Side-chain changes in a minibinder against a Pseudomonas phage tail protein

The site on this phage tail protein, from an unclassified Pseudomonas, poses a mixed chemical problem. A helical face of alanine and leucine lies beside the exposed backbone of the chain's N-terminus and several charged side chains, so a binder must bury nonpolar surface while accommodating polar groups. All structures and outcomes described here are computational predictions, not experimental measurements.

Target sequence: MKDAAVLAAQLATRKSELAERNARAATQIARIQDRIDTLGYGIEIGEATPEEEAEQAALAAPLKAWKTYKYALGKVTTQPGWFESPVWPVEPPVPEIVASPMLLNAETI

Starting minibinder, 81 residues: SMTLREKAIQLREEADPERIKAMLKNGEADDAIDAFIDKVAVYQELEAAGDPDADDLLEEADEKLDEIADILKDFLDSQNQ

Predicted starting complex, target first:
Amino acid sequence: MKDAAVLAAQLATRKSELAERNARAATQIARIQDRIDTLGYGIEIGEATPEEEAEQAALAAPLKAWKTYKYALGKVTTQPGWFESPVWPVEPPVPEIVASPMLLNAETI
Amino acid sequence: SMTLREKAIQLREEADPERIKAMLKNGEADDAIDAFIDKVAVYQELEAAGDPDADDLLEEADEKLDEIADILKDFLDSQNQ
């Protein structure tokens, strides 16, 4: 049992670390994509400001970085000895997302 | 709900080194690892409960879980996928 308990704890720890990193990545991808999509609607209807167009363009790089990170997370368990000494991909910066233009327009009602 | 002895019988039956070997050969390593982690947790819960009627069953499960641990460690060290 001591050998089994040590291995199980080690594996559970590594899987928990991976799950937490995956969850953070999924959250950021969804958050950034939702903002890009929302700004895209504003552009399509002709209501987006130049600042909103610039924000949408600026979000493409962080979105790609977080998608790249999540893809790399899927390969951590293929590393030799990952459960003993995993090599984690570098987590990207979390981008700042400003308030929606729809919130600014809501005050007219 | 299951008694502690009934859980120990189930643990003994489910802690099967031959099933783990088959899962690894079939490319089900993630599932095998998850099953192992869960069975060790069940063992530890039953051990902490301290039911003497389960002692013989837990001793048998202990031996099987250590055998499974050896199998999984060899697999993970070998990277034989």
């Amino acid at each position: 049992m001591k050998d089994a308990a040590v291995l199980a704890a080690q594996l559970a720890t590594r899987k928990s670390e991976l799950a937490e990193r995956n969850a953070r990545a999924a959250t950021q991808i969804a958050r950034i994509q939702d903002r890009i999509d929302t700004l895209g609607y504003g552009i399509e209807i002709g209501e987006a400001t130049p600042e909103e167009e610039a924000e949408q363009a600026a979000l493409a790089a962080p979105l790609k970085a977080w998608k790249t990170y999540k893809y790399a997370l899927g390969k951590v368990t293929t590393q030799p000895g990952w459960f003993e000494s995993p090599v984690w991909p570098v987590e990207p910066p979390v981008p700042e997302i400003v308030a929606s233009p729809m919130l600014l327009n809501a005050e007219t009602i | 709900s299951m008694t502690l002895r009934e859980k120990a019988i189930q643990l003994r039956e489910e802690a099967d080194p031959e099933r783990i070997k088959a899962m690894l050969k079939n490319g089900e390593a993630d599932d095998a690892i998850d099953a192992f982690i869960d069975k060790v947790a069940v063992y530890q819960e039953l051990e902490a409960a301290g039911d003497p009627d389960a002692d013989d069953l837990l001793e048998e499960a202990d031996e099987k879980l250590d055998e499974i641990a050896d199998i999984l460690k060899d697999f993970l060290d070998s990277q034989n996928q």

Initially, I33, F36, I37 and V40 on binder helix 3 cover target A4, L7, A8, L11 and A12, while binder D34 pairs with target K15. Binder helix 4 runs from target M1 to target F83 and E84. Each design is made from, and compared with, the best so far, termed the incumbent. Residues belong to the binder unless identified as the target's.

(1) Against the target, E28K/Q44E/D66E/D77R is predicted to perform far better than the starting design. On helix 4, D66 hydrogen-bonds to the backbone of target M1 and A4, and the longer E66 also reaches that of target K2 and D3. R77 replaces a like-charge approach to target E84 with a salt bridge and rests against target F83. K28 makes no stable contact and E44 only grazes target A5, so the helix 4 changes probably account for the gain, although neither is isolated. All four changes carry forward.

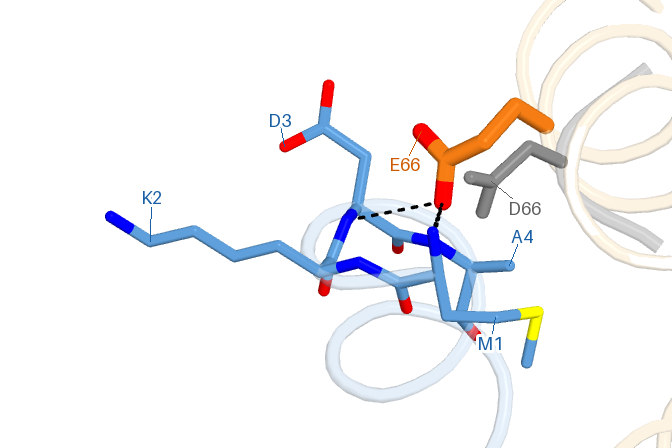
D66E beside target M1, K2, D3 and A4, with the old side chain in gray, the new one in orange and target residues in blue. Only one of the repeated predictions is pictured each time, with dashes for its possible hydrogen bonds; the description keeps to bonds found in a majority of the models.

(2) In the modelled complex, E66Q/A69K/L72W/K73F binds far less favorably than the incumbent. No reliable binding mode emerges, so contacts cannot explain the result. Plausible causes are the loss of charge at position 66 and crowding where A69 and L72 meet target A4 and L7. The incumbent stands.

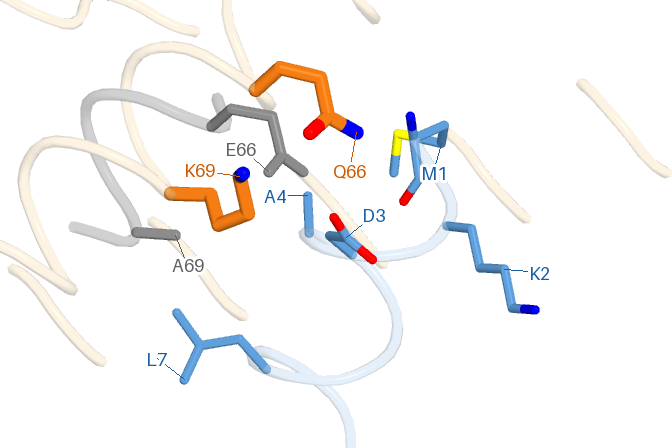
E66Q and A69K with target M1 to A4 and L7.

(3) Predicted affinity after F36K/L76F/R77E/Q79D is greatly reduced, and the binder cannot be placed with confidence. F36K puts a charge where the ring lay against target A4, L7, A8 and L11, while R77E returns an acid to the position facing target E84. Either could be costly. None of the changes is kept.

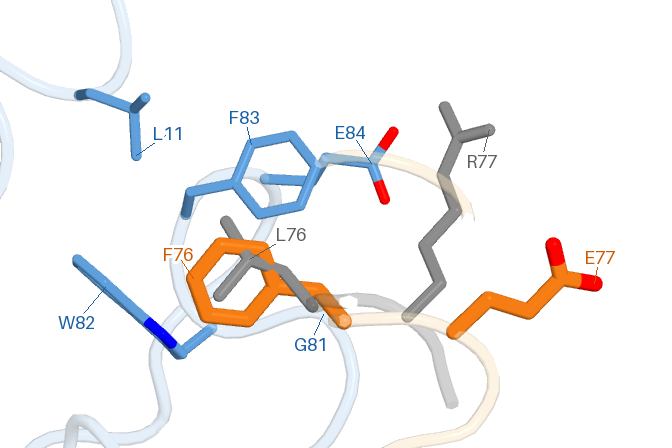
L76F and R77E, laid onto the incumbent's pose, with target L11 and G81 to E84.

(4) D38E/E44H/E66D/R77D is predicted to perform far worse than the incumbent and is discarded. D66 loses the hydrogen bonds to the backbone of target K2 and D3, and D77 loses the salt bridge to target E84. The backbone bond between L76 and target G81 also disappears. New packing of H44 against target M1 apparently cannot compensate for the paired reversions on helix 4.

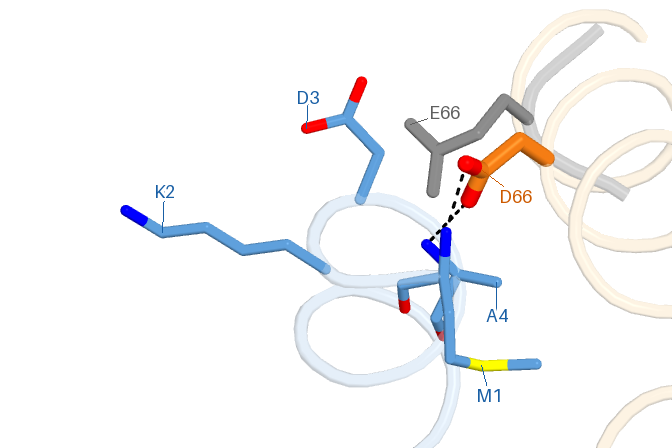
E66D with target M1, K2, D3 and A4.

(5) In simulations, K28N/A48D/K73Q/L76I is predicted to bind far less favorably than the incumbent, which is retained. K73 lies against target L7 and F83, whereas Q73 only brushes target L7 and E84. I76 still meets target F83 but lacks the backbone hydrogen bond to target G81, and R77 no longer packs against target F83. Positions 28 and 48 make no lasting contact, so a looser fit around that aromatic ring is the likely cause.

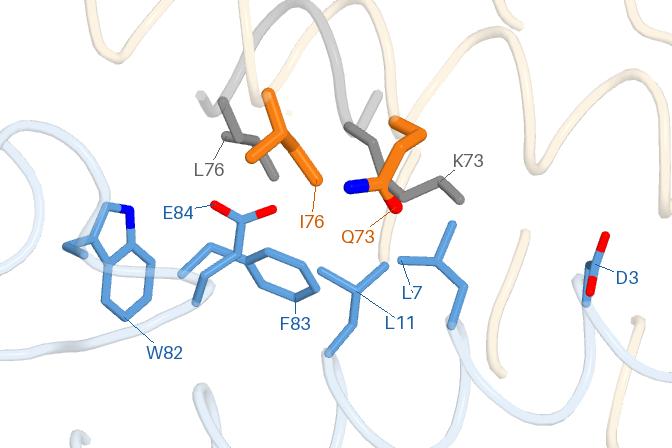
L76I and K73Q with target L7, L11, W82, F83 and E84.

(6) Computed affinity after D62I/E66Y/A69W/R77K falls sharply, and no dependable pose is obtained. The changes remove both carboxylates that bond to the target's N-terminal backbone and put a bulky indole where A69 meets target A4. These seem more disruptive than R77K, which preserves the charge, but their effects cannot be separated. The incumbent is unchanged.

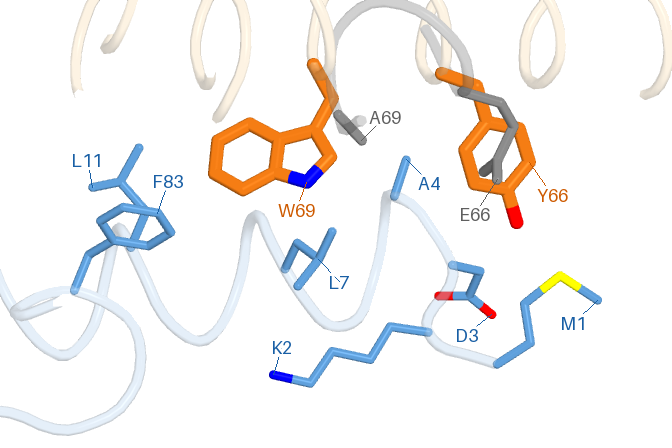
E66Y and A69W with target M1 to A4, L7, L11 and F83.

(7) Against the target, R5K/Q10K/D62E/R77D is expected to perform far worse than the incumbent and is not adopted. The helix 1 changes make no steady contact, and E62 keeps the interactions of D62 with target M1. D77, however, loses the salt bridge to target E84 and scarcely reaches target F83, while L76 loses its bond to target G81. Because E66 is still present, the result suggests that R77 matters in its own right.

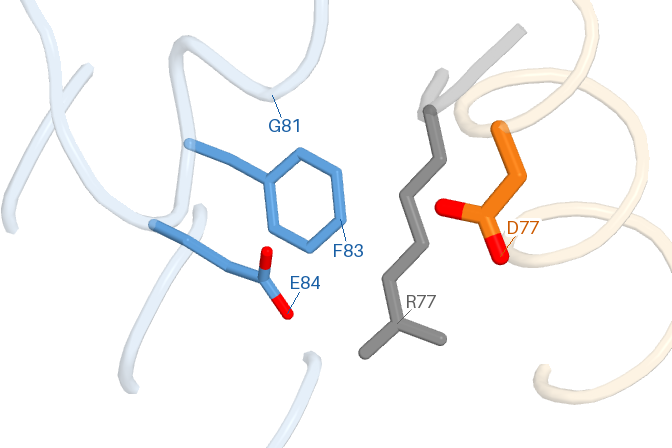
R77D with target G81, F83 and E84.

(8) In the computed complex, D62E/E66D/L76I/R77D binds far less favorably than the incumbent. E62 again holds target M1, but D66 bonds only to the backbone of target M1 and A4. I76 lacks the bond to target G81, and D77 has no stable partner. Both ends of the helix 4 contact appear weakened, even though most of these changes are chemically conservative. The design is set aside.

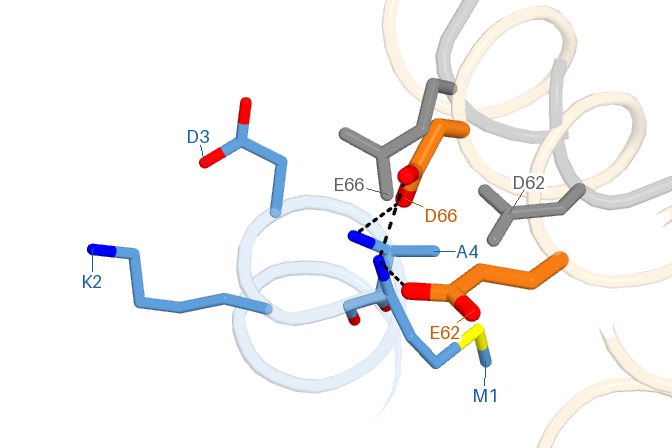
E66D and D62E with target M1, K2, D3 and A4.

(9) Predicted affinity after E13D/K39H/D62S/S78N is improved. Of these positions, only 62 contacts the target, and serine preserves both the backbone hydrogen bond and the packing that aspartate makes with target M1. Elsewhere, binder Q79 gains packing against target T78 and Q79. Removing a charge near E66 may help, as may a shift in the binder's tail next to N78, but no single change can be credited. This design becomes the incumbent, with all four changes retained.

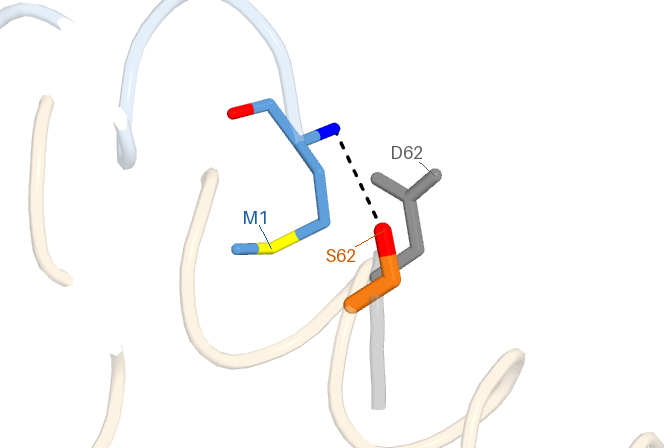
D62S with target M1.

(10) N26A/E44Q/A54L/D56E is predicted to perform about on par with the incumbent, which stays in place. Position 26 on helix 2 and positions 54 and 56 on helix 4 have no persistent target contact, and Q44, like E44, only skims target A5. This suggests that Q44E contributes little to design 1.

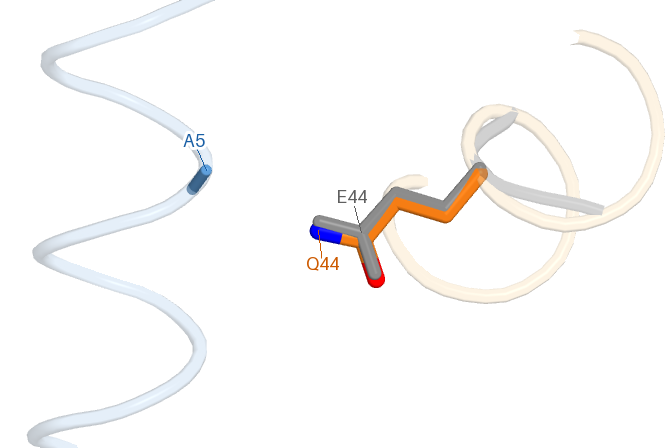
E44Q with target A5.

(11) In complex with the target, I37F/S62M/L65E/E66K is predicted to bind less favorably than the incumbent and is not kept. On helix 3, F37 adds target A8 to the surface covered by I37, although the salt bridge from D34 to target K15 is lost. M62, E65 and K66 make only glancing contacts, giving up the packing on target M1 and the N-terminal hydrogen bonds. Lysine cannot accept bonds from backbone amides, and these losses probably outweigh any benefit of the ring.

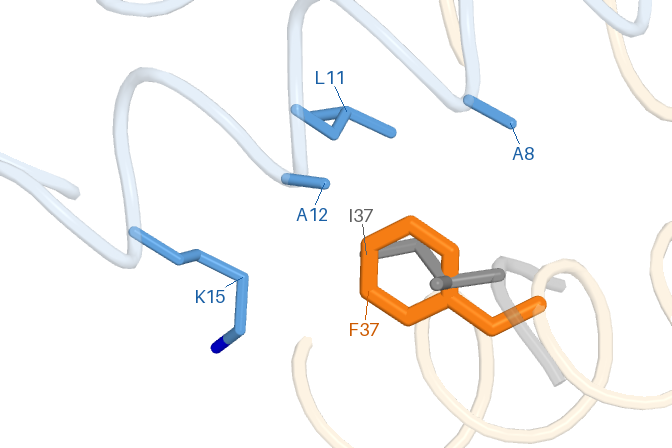
I37F with target A8, L11, A12 and K15.

(12) Modelled affinity after L72M/K73Y/L76F/Q79Y is greatly reduced. M72 remains marginal, and Y73 keeps target F83 but loses target L7. F76 retains the bond to target G81 and adds contact with target W82. In the binder's tail, Y79 loses the hydrogen bonds to the backbone of target T77 and Q79, and the contacts of N80 and Q81 go too. Extra aromatic packing seems a poor exchange for these polar interactions, and the incumbent remains.

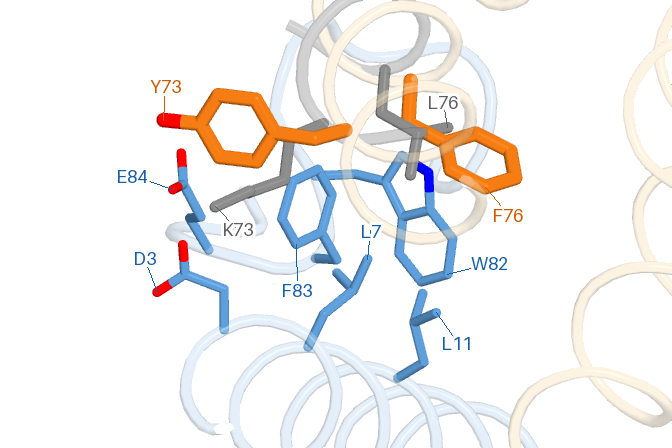
L76F and K73Y with target L7, L11, W82, F83 and E84.

(13) Against the target, D30S/S62L/A69F/R77N is predicted to perform far worse than the incumbent, with no well-defined complex. D30 is peripheral, but leucine lacks the hydroxyl of S62, phenylalanine may crowd target A4, and asparagine cannot form a salt bridge with target E84. Any of these could contribute. The changes are dropped.

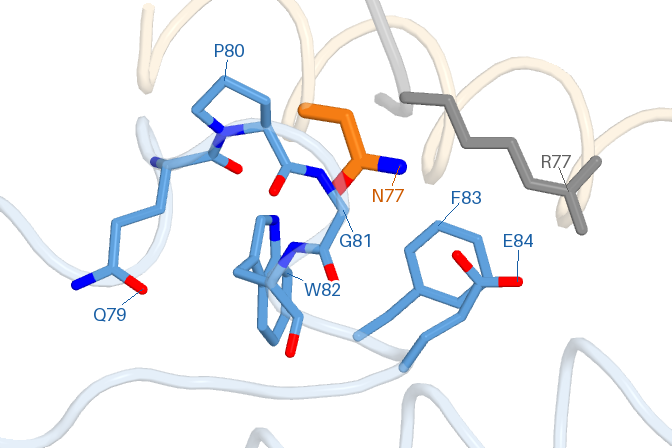
R77N, laid onto the incumbent's pose, with target Q79 to E84.

(14) In the modelled complex, I37T/Y43V/E66V/Q79Y binds far less favorably than the incumbent, which is retained. T37 touches target A8 and L11 but no longer target A12 or K15, while V43 still meets target M1. Both V66 and the unchanged S62 are left without hydrogen bonds to the target's N-terminus. Y79 rests on target T78 but again lacks the bonds made by glutamine. Lost recognition of the target backbone at both ends is a likely explanation.

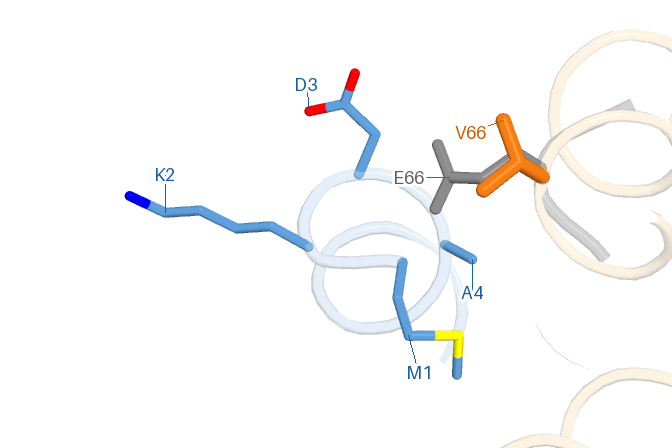
E66V with target M1, K2, D3 and A4.

(15) Expected affinity after E66H/A69I/L72M/Q81M is much lower, and the design is discarded. H66 lies against target M1 without the hydrogen bonds of glutamate, and S62 loses its bond as well. I69 still contacts target A4, M72 is peripheral, and M81 gives up the contact with target P80. The missing N-terminal bonds probably dominate, though added bulk at position 69 may contribute.

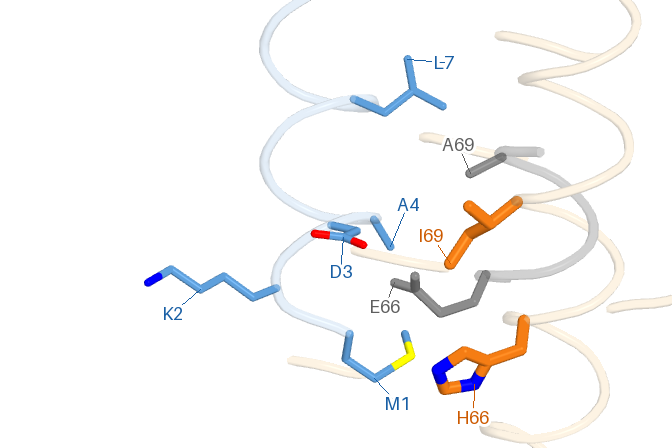
E66H and A69I with target M1 to A4 and L7.

(16) D30Y/D34A/I37L/E66P is computed to perform far worse than the incumbent, and its placement on the target is uncertain. D34A removes the partner of target K15. E66P removes the carboxylate facing the target's N-terminus and may also distort helix 4, since proline lacks a backbone NH. The effects of D30Y and I37L are unresolved, and nothing carries forward.

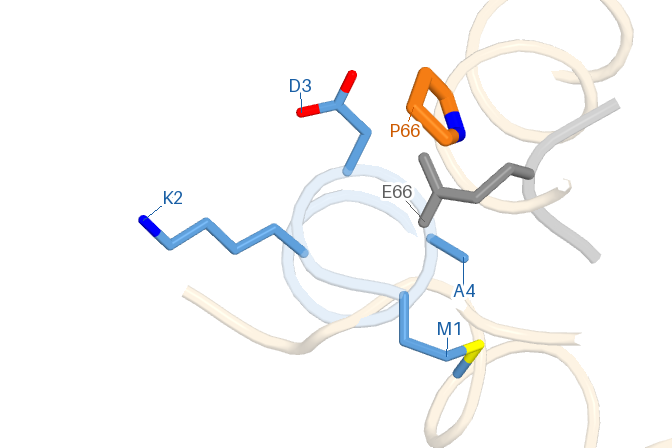
E66P, laid onto the incumbent's pose, with target M1 to A4.

(17) In simulations, F36R/S62D/E66Q/Q79L is predicted to bind far less favorably than the incumbent and yields no trustworthy pose. Aspartate at 62 is accommodated in design 1, so the other changes are likelier causes. R36 brings charge to the nonpolar face, Q66 is a neutral and generally weaker acceptor than glutamate, and L79 cannot form side-chain hydrogen bonds. The incumbent stands.

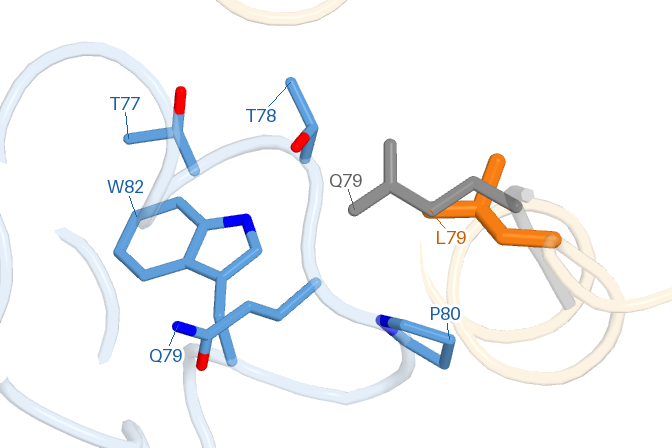
Q79L, laid onto the incumbent's pose, with target T77 to P80 and W82.

The best design overall is design 9, which carries E13D/E28K/K39H/Q44E/D62S/D66E/D77R/S78N. It is predicted to bind far better than the starting design, and its interface is modelled with confidence.

Final sequence: SMTLREKAIQLRDEADPERIKAMLKNGKADDAIDAFIDHVAVYEELEAAGDPDADDLLEEASEKLEEIADILKDFLRNQNQ

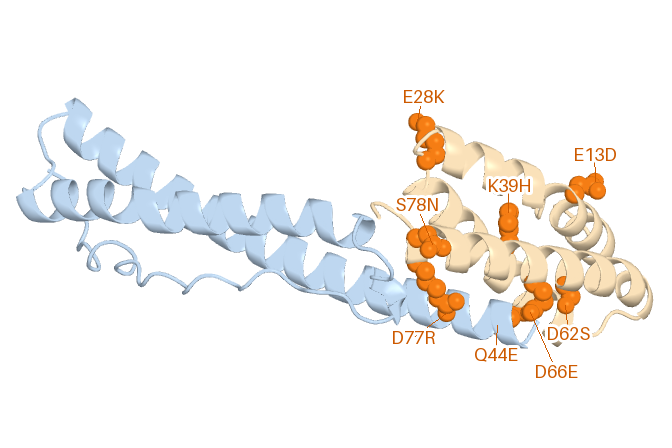
The final complex, with the target in pale blue, the binder in pale orange and side chains that differ from the start as orange spheres.

The predictions favor a nonpolar center flanked by polar anchors. Hydrophobic I33, F36, I37 and V40 cover the target's alanine and leucine face, Y43 and L65 pack against target M1, and acidic D34 pairs with target K15. At one end, glutamate at 66 appears to cap the free backbone amides that begin the target helix, despite the nearby charge of target D3, with a small polar serine at 62 alongside. At the other, K73, L76 and R77 gather around target F83, the arginine pairs with target E84, and binder Q79 hydrogen-bonds to the target backbone.

The predictions disfavor shortening or neutralizing E66, acids at 77, charge at 36, bulk at 69 and nonpolar residues at 62. Designs that replace K73, L76 or Q79 also fare poorly, whereas the changes tried together at 26, 44, 54 and 56 are tolerated. Because every design combines several changes, these preferences are inferred from recurring patterns.